Engineer: The site on this Staphylococcus DUF1798 domain-containing protein is a helical surface mixing greasy and charged side chains. How can a nanobody cover the former without stranding the latter away from water?

The target is: MTERPFQQLLADISEVESRYIAAREGQQYDFNNDIVPFVGQIDAHLTQTEQATQQFIAQRERIETLLKTLSVSCHDARTSKKQFYDQLKTIKHDIMTIMQ

The starting nanobody is: QVQLVESGGGLVQAGGSLRLSCAASRSDFSNGWMGWYRQAPGKQRELVADITSGGITFYADSVKGRFTIARDNAKNTAYLQMNSLKPEDTAVYYCNAFVTGDTVELLWGQGTQVTVSS

Predicted starting complex, target first:
Amino acid sequence: MTERPFQQLLADISEVESRYIAAREGQQYDFNNDIVPFVGQIDAHLTQTEQATQQFIAQRERIETLLKTLSVSCHDARTSKKQFYDQLKTIKHDIMTIMQ
Amino acid sequence: QVQLVESGGGLVQAGGSLRLSCAASRSDFSNGWMGWYRQAPGKQRELVADITSGGITFYADSVKGRFTIARDNAKNTAYLQMNSLKPEDTAVYYCNAFVTGDTVELLWGQGTQVTVSS
């Protein structure tokens, strides 16, 4: 039961990576039609994790901070590849820790 | 229903090699991360290797330079090539993957035993 909101975040990090790969390959994103709805979707998913765990508050907060950042920066080809993937790895690790 | 089926474990002498396989029965396997974890008796399960949807790989420090994770999306399969095996690598190895469809599911394989003798 507590795992489903975090399983949704696993799908989210895959979509974040997909958007970043596309941005680096030249995809242009429209702020109002592409970026804002995506960020809103991520925010809604993150909100659902607030009630799912009481024991992993620090990990959830780090996921929230990093994923909110990446949900915007994945649309910019200038985002550092090393920093992007280091942060993505951290999000994944925290999700798996919580779901253990 | 997507199932993960692991194979390739066994008994091998130190310094030897094994190749683990993890096949998804059907899927959008290419849309999710794939990982290998291992668990020795009395120890915590630990990440061995991850590969992202985009093909970027991550490794535990204890296996860097010896293990290689790869994926073959045409066969819906991921591989863990394990070289220069040590007795400390003895564990049950589990693959996991998540898939998208009607719902998002994180799936685990059944586990395959790897035993490295000295």
């Amino acid at each position: 039961m507590t795992e489903r909101p975090f399983q949704q975040l696993l799908a989210d990090i895959s979509e974040v990576e997909s958007r970043y790969i596309a941005a680096r390959e030249g995809q242009q994103y429209d702020f109002n039609n592409d970026i804002v709805p995506f960020v809103g979707q991520i925010d809604a998913h993150l909100t659902q994790t607030e009630q799912a765990t009481q024991q992993f508050i620090a990990q959830r907060e780090r996921i929230e901070t990093l994923l909110k950042t990446l949900s915007v920066s994945c649309h910019d080809a200038r985002t550092s590849k090393k920093q992007f993937y280091d942060q993505l790895k951290t999000i994944k690790h925290d999700i798996m820790t919580i779901m253990q | 229903q997507v199932q993960l089926v692991e194979s390739g474990g066994g008994l091998v002498q130190a310094g030897g090699s094994l190749r683990l396989s993890c096949a998804a029965s059907r899927s959008d396997f290419s849309n999710g991360w794939m990982g290998w974890y291992r668990q020795a008796p009395g120890k915590q399960r630990e990440l061995v290797a991850d590969i992202t949807s985009g093909g970027i790989t991550f490794y535990a420090d204890s296996v860097k330079g010896r293990f290689t994770i790869a994926r073959d999306n045409a066969k819906n399969t991921a591989y863990l090539q394990m070289n220069s095996l040590k007795p400390e690598d003895t564990a049950v190895y589990y693959c996991n993957a998540f898939v998208t469809g009607d719902t998002v599911e994180l799936l685990w394989g059944q586990g395959t035993q790897v035993t490295v003798s000295s």

Analyst: The structures and binding effects we discuss are all computed, not measured. Numbering runs sequentially along each chain, not by an antibody scheme.

Engineer: Explain what the nanobody edits F58D and T100W do to binding.

Analyst: They are predicted to impair it severely. F58 rests against target Y85 and K89, while T100 grazes target A11. The variant has no reliable pose, perhaps because aspartate cannot replace the ring's packing.

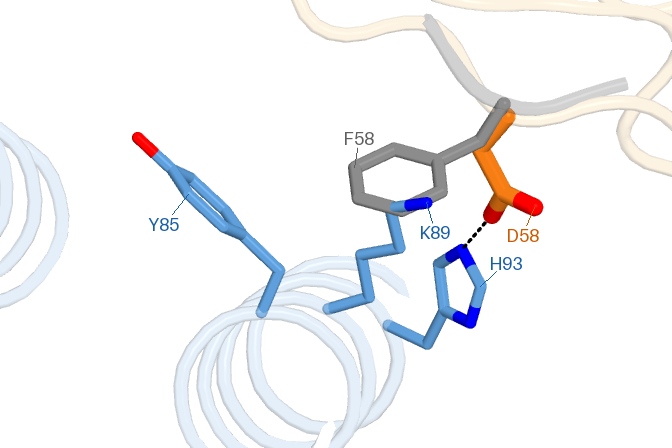
F58D beside target Y85, K89 and H93, with the old side chain gray, the new orange and target residues blue. In every panel, a dashed line is a polar contact in that particular model; the text goes by what most predictions agree on, which may be fewer bonds.

Engineer: Would T52N, F58Y and V104M tighten or loosen the grip?

Analyst: Loosen it greatly, by prediction. T52 hydrogen-bonds to target E17, and V104 lies against target Q7 and A11. Longer side chains may fit poorly, but their placement is uncertain.

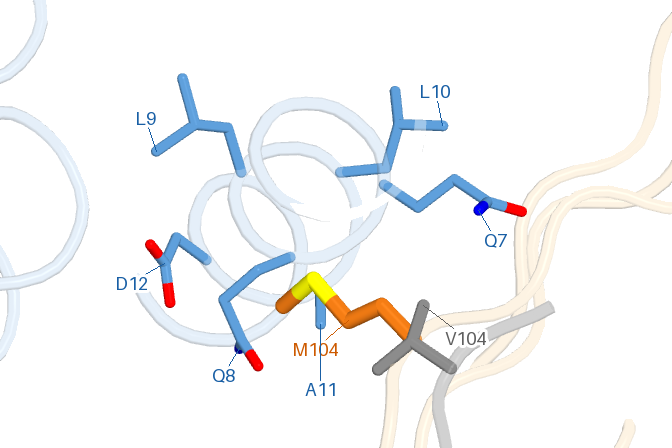
V104M overlaid on the earlier pose, near target Q7 and A11.

Engineer: Is binding preserved, improved or reduced following N96S and L106P?

Analyst: Sharply reduced in the model, with no dependable pose. L106 covers target L10, M96 and M99, and its backbone hydrogen-bonds to Q7. Proline, rigid and lacking an amide hydrogen, could disrupt that. Binder N96 hardly reaches the target.

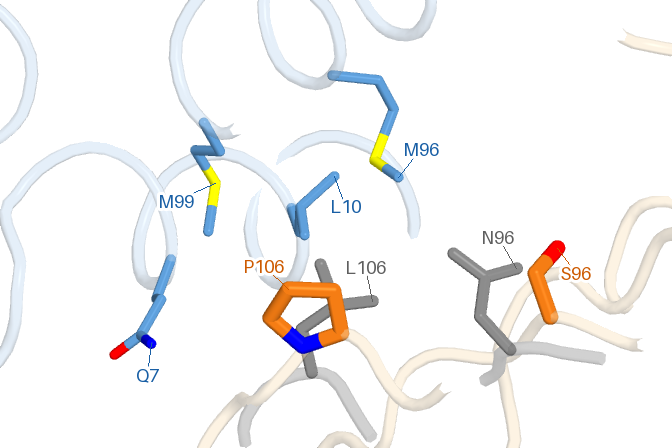
L106P and N96S with target Q7, L10, M96 and M99.

Engineer: What do G54K and N96V do?

Analyst: They badly impair predicted binding, leaving the pose unresolved. G54's backbone hydrogen-bonds to target E17, and the loop may need glycine's flexibility to offer that bond.

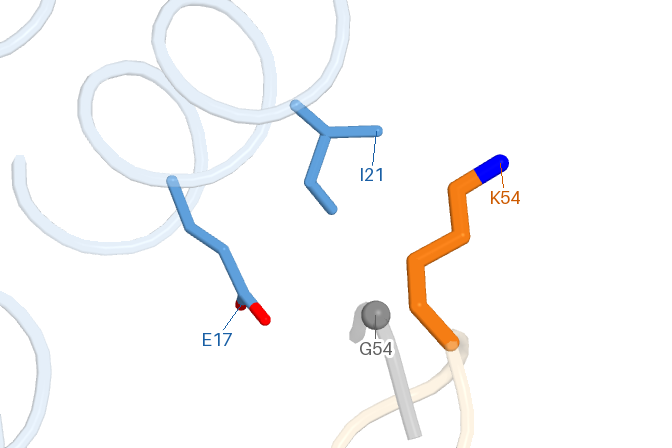
G54K near target E17 and I21.

Engineer: Would G55L and L106N tighten or loosen the hold?

Analyst: Tighten it, the prediction says, making this the current lead. N106 loses the backbone bond but lies against target Q7, L10, M96 and M99, while L55 finds no lasting partner. Binder F98 gains packing with target I13 and K92, and binder T100 with A11, so the benefit may be indirect.

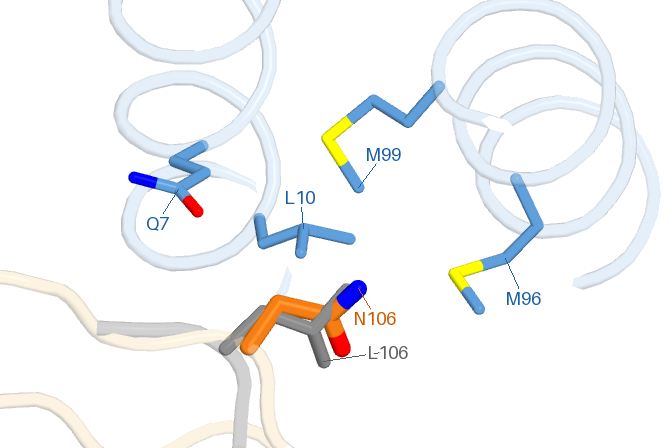
L106N among target Q7, L10, M96 and M99.

Engineer: How does binding fare following W33A and F58Q?

Analyst: It is predicted to fall steeply, and no convincing pose emerges. W33 spans target I13, L88 and K92. Removing its ring along with F58's probably strips away much of the nonpolar contact.

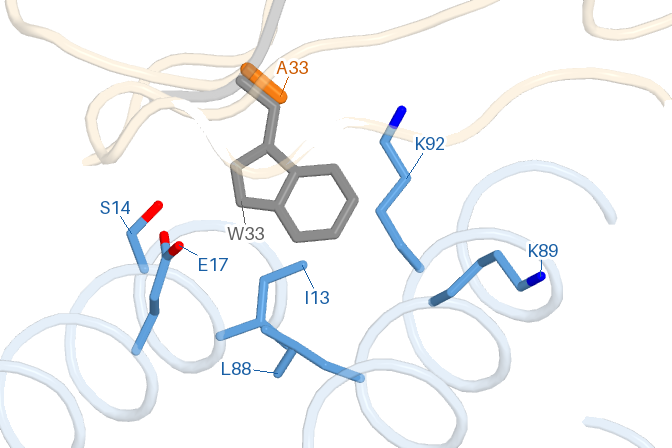
W33A overlaid on the earlier pose, near target I13, L88 and K92.

Engineer: Explain what F58D and N106L do.

Analyst: They greatly weaken modelled binding. D58 keeps target K89 but loses Y85, and the restored leucine reaches only target M96. Binder S53 and G54 also lose their bonds to target E17, suggesting a wider shift.

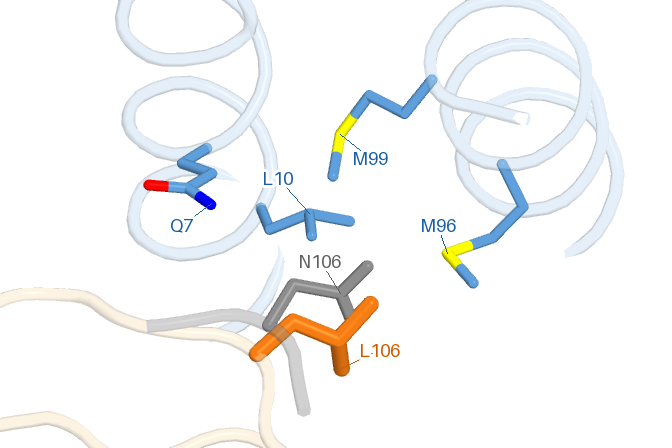
N106L with target Q7, L10, M96 and M99.

Engineer: Would D50H and I56E tighten or loosen the grip?

Analyst: Loosen it considerably, as computed. H50 trades a salt bridge with target K92 for a hydrogen bond, and binder F58 loses target Y85. E56 gains a salt bridge to target K81, apparently too little compensation.

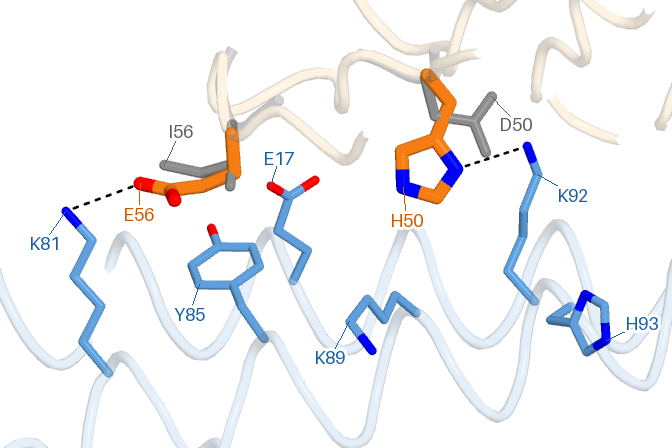
I56E and D50H near target K81, Y85, K89 and K92.

Engineer: Is binding preserved, improved or reduced after S53A and F98I?

Analyst: Improved, in the prediction, and both edits join the current lead. A53 gives up a hydrogen bond to target E17, while I98 keeps target L10 but drops I13 and K92. These contacts don't explain the gain.

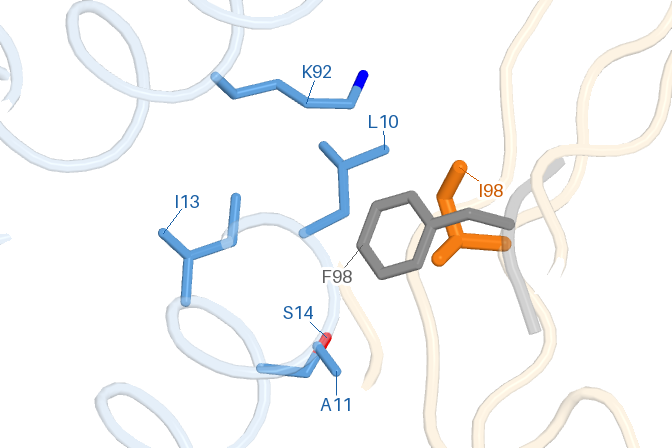
F98I beside target L10, I13 and K92.

Engineer: What do I56Y, F58L and V104M do?

Analyst: They heavily impair computed binding. Y56 adds contact with target K81, but L58 loses target Y85, and M104 loses target A11 and the backbone bond to Q7. Greasiness alone seems insufficient without the matching shape.

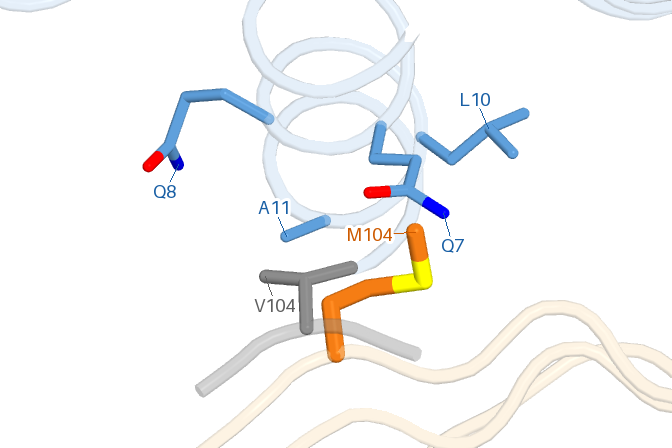
V104M near target Q7, Q8 and A11.

Engineer: Would W33F and F58D tighten or loosen things?

Analyst: A looser grip is expected. The smaller F33 retains target I13 and K92 but misses L88. D58 again loses target Y85, though it hydrogen-bonds to H93. New polar contacts seem not to repay the lost aromatic packing.

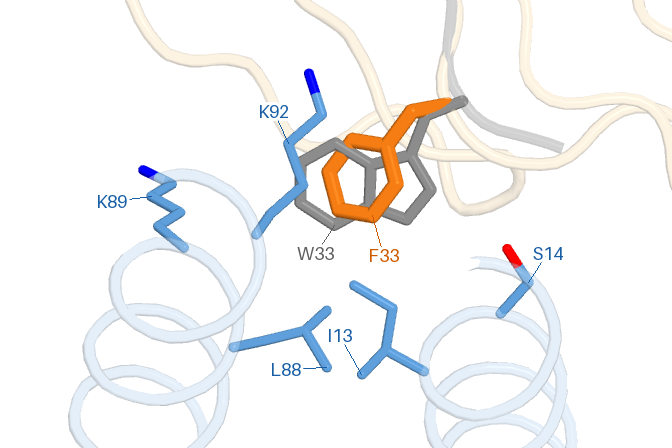
W33F with target I13, L88 and K92.

Engineer: Where does binding stand following G32Y, G54S and I56R?

Analyst: Much reduced, by prediction. Y32 meets target S14 and S54 bonds to target E17, but R56 puts positive charge beside target K81, which probably repels it. Backbone bonds to target S14 and Q7 also disappear.

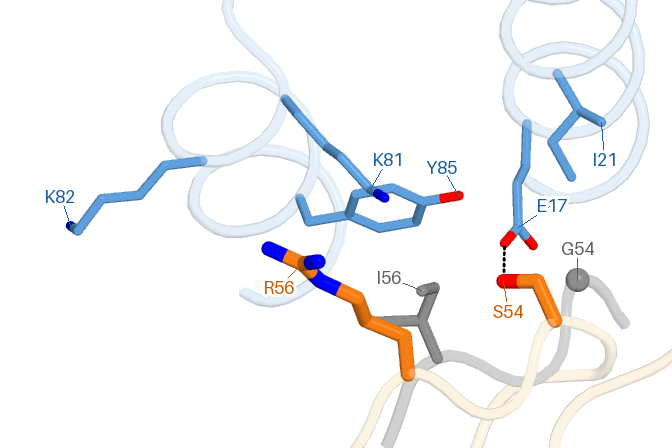
I56R and G54S near target E17, K81 and Y85.

Engineer: Explain what N31S, I56V and V104P do.

Analyst: They enhance predicted binding and enter the current lead. S31 loses a backbone bond to target S14, V56 keeps target Y85, and P104 exchanges its backbone bond for broader packing across target Q7, Q8 and A11. Binder N106 now bonds to Q7 through its backbone, and binder Y37 engages target K92 and M96. Proline may steady the loop, though its share cannot be separated.

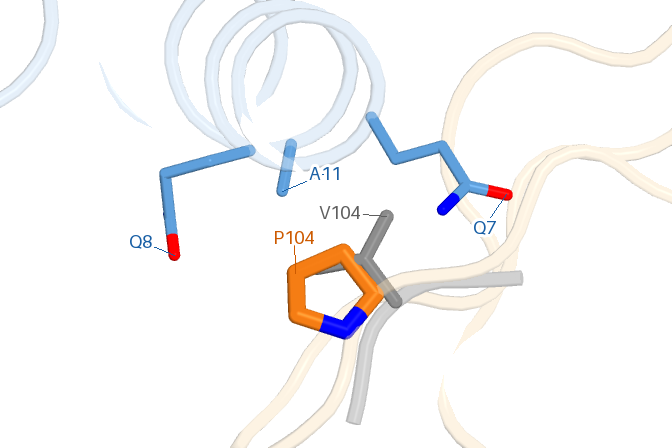
V104P beside target Q7, Q8 and A11.

Engineer: Would W33V, T52R and T103N tighten or loosen the hold?

Analyst: Loosen it drastically in the model, with no trustworthy pose. Valine lacks tryptophan's reach, and arginine may be too long for threonine's place by target E17, despite its complementary charge. T103 only brushes target R4.

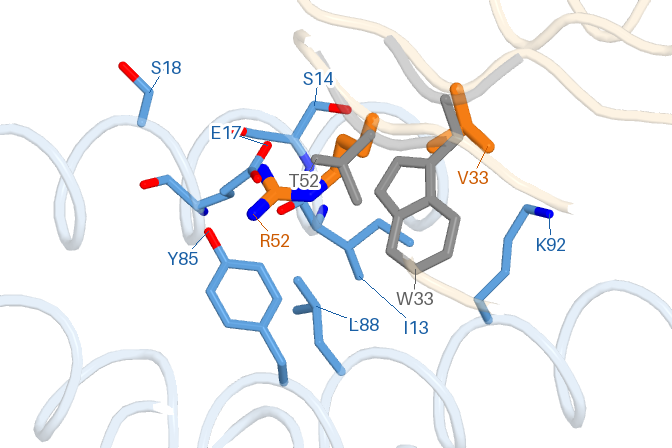
T52R and W33V overlaid on the earlier pose, near target I13, E17 and L88.

Engineer: Is binding preserved, improved or reduced following D50Y and V56L?

Analyst: Greatly reduced, as computed, and the pose is uncertain. Neutral tyrosine cannot keep the salt bridge to target K92, and leucine may sit differently against target Y85.

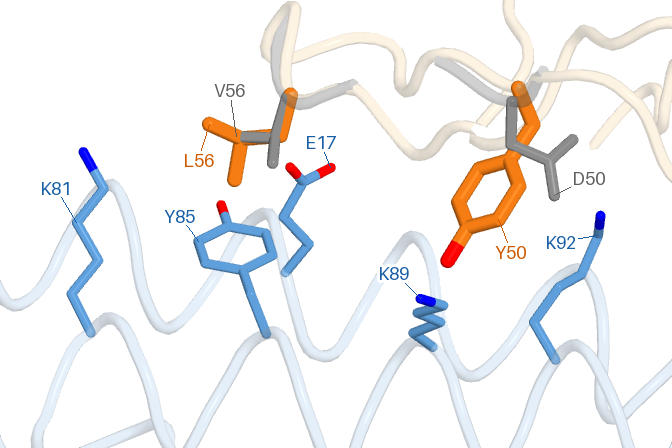
V56L and D50Y overlaid on the earlier pose, near target Y85 and K92.

Engineer: What do G32Y, T52E and G54S do?

Analyst: They severely impair expected binding, with no clear placement. E52 replaces a hydrogen-bond donor to target E17 with another negative charge, so repulsion is plausible.

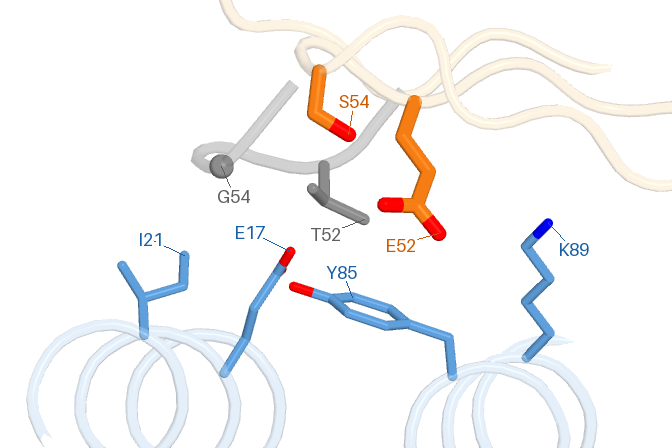
T52E and G54S near target E17, I21 and Y85.

Engineer: Would G32Y and E105T tighten or loosen the grip?

Analyst: Loosen it, by prediction. The original residues skim target S14 and Q7 respectively, and neither replacement holds a contact. Binder W33 gains target S14 and E17, but binder P104 and N106 let go of Q7, which may matter more.

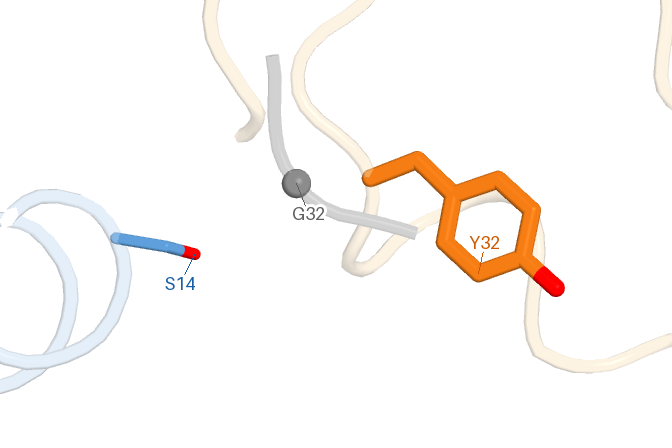
G32Y beside target S14.

Engineer: Which design comes out best overall?

Analyst: The one carrying N31S, S53A, G55L, I56V, F98I, V104P and L106N. It has a confidently modelled interface and is predicted to bind far better than the start.

Its sequence is: QVQLVESGGGLVQAGGSLRLSCAASRSDFSSGWMGWYRQAPGKQRELVADITAGLVTFYADSVKGRFTIARDNAKNTAYLQMNSLKPEDTAVYYCNAIVTGDTPENLWGQGTQVTVSS

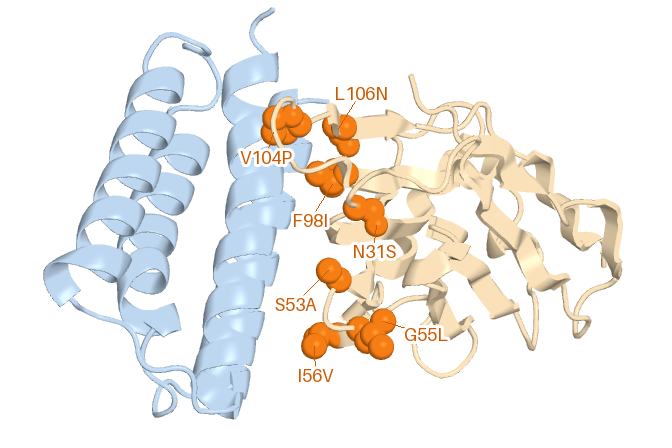
The final complex, target pale blue and binder pale orange, with side chains changed from the start as orange spheres.

Engineer: What does this target want from a binder?

Analyst: Every round combines edits, so individual preferences are inferences. The predictions favor aromatic binder residues, with W33 over target I13, L88 and K92, and F58 over Y85 and K89. They favor acidic D50 opposite target K92, with T52's hydroxyl and G54's backbone serving target E17.

Around that core, they favor compact V56 against target Y85, I98 on target L10, and P104 and N106 along target Q7, while framework Y37 and W108 cover target M96. They discourage shrinking the aromatic anchors, surrendering the K92 salt bridge, putting charge or bulk at binder positions 52, 54 and 56, and placing tyrosine at 32 or methionine at 104.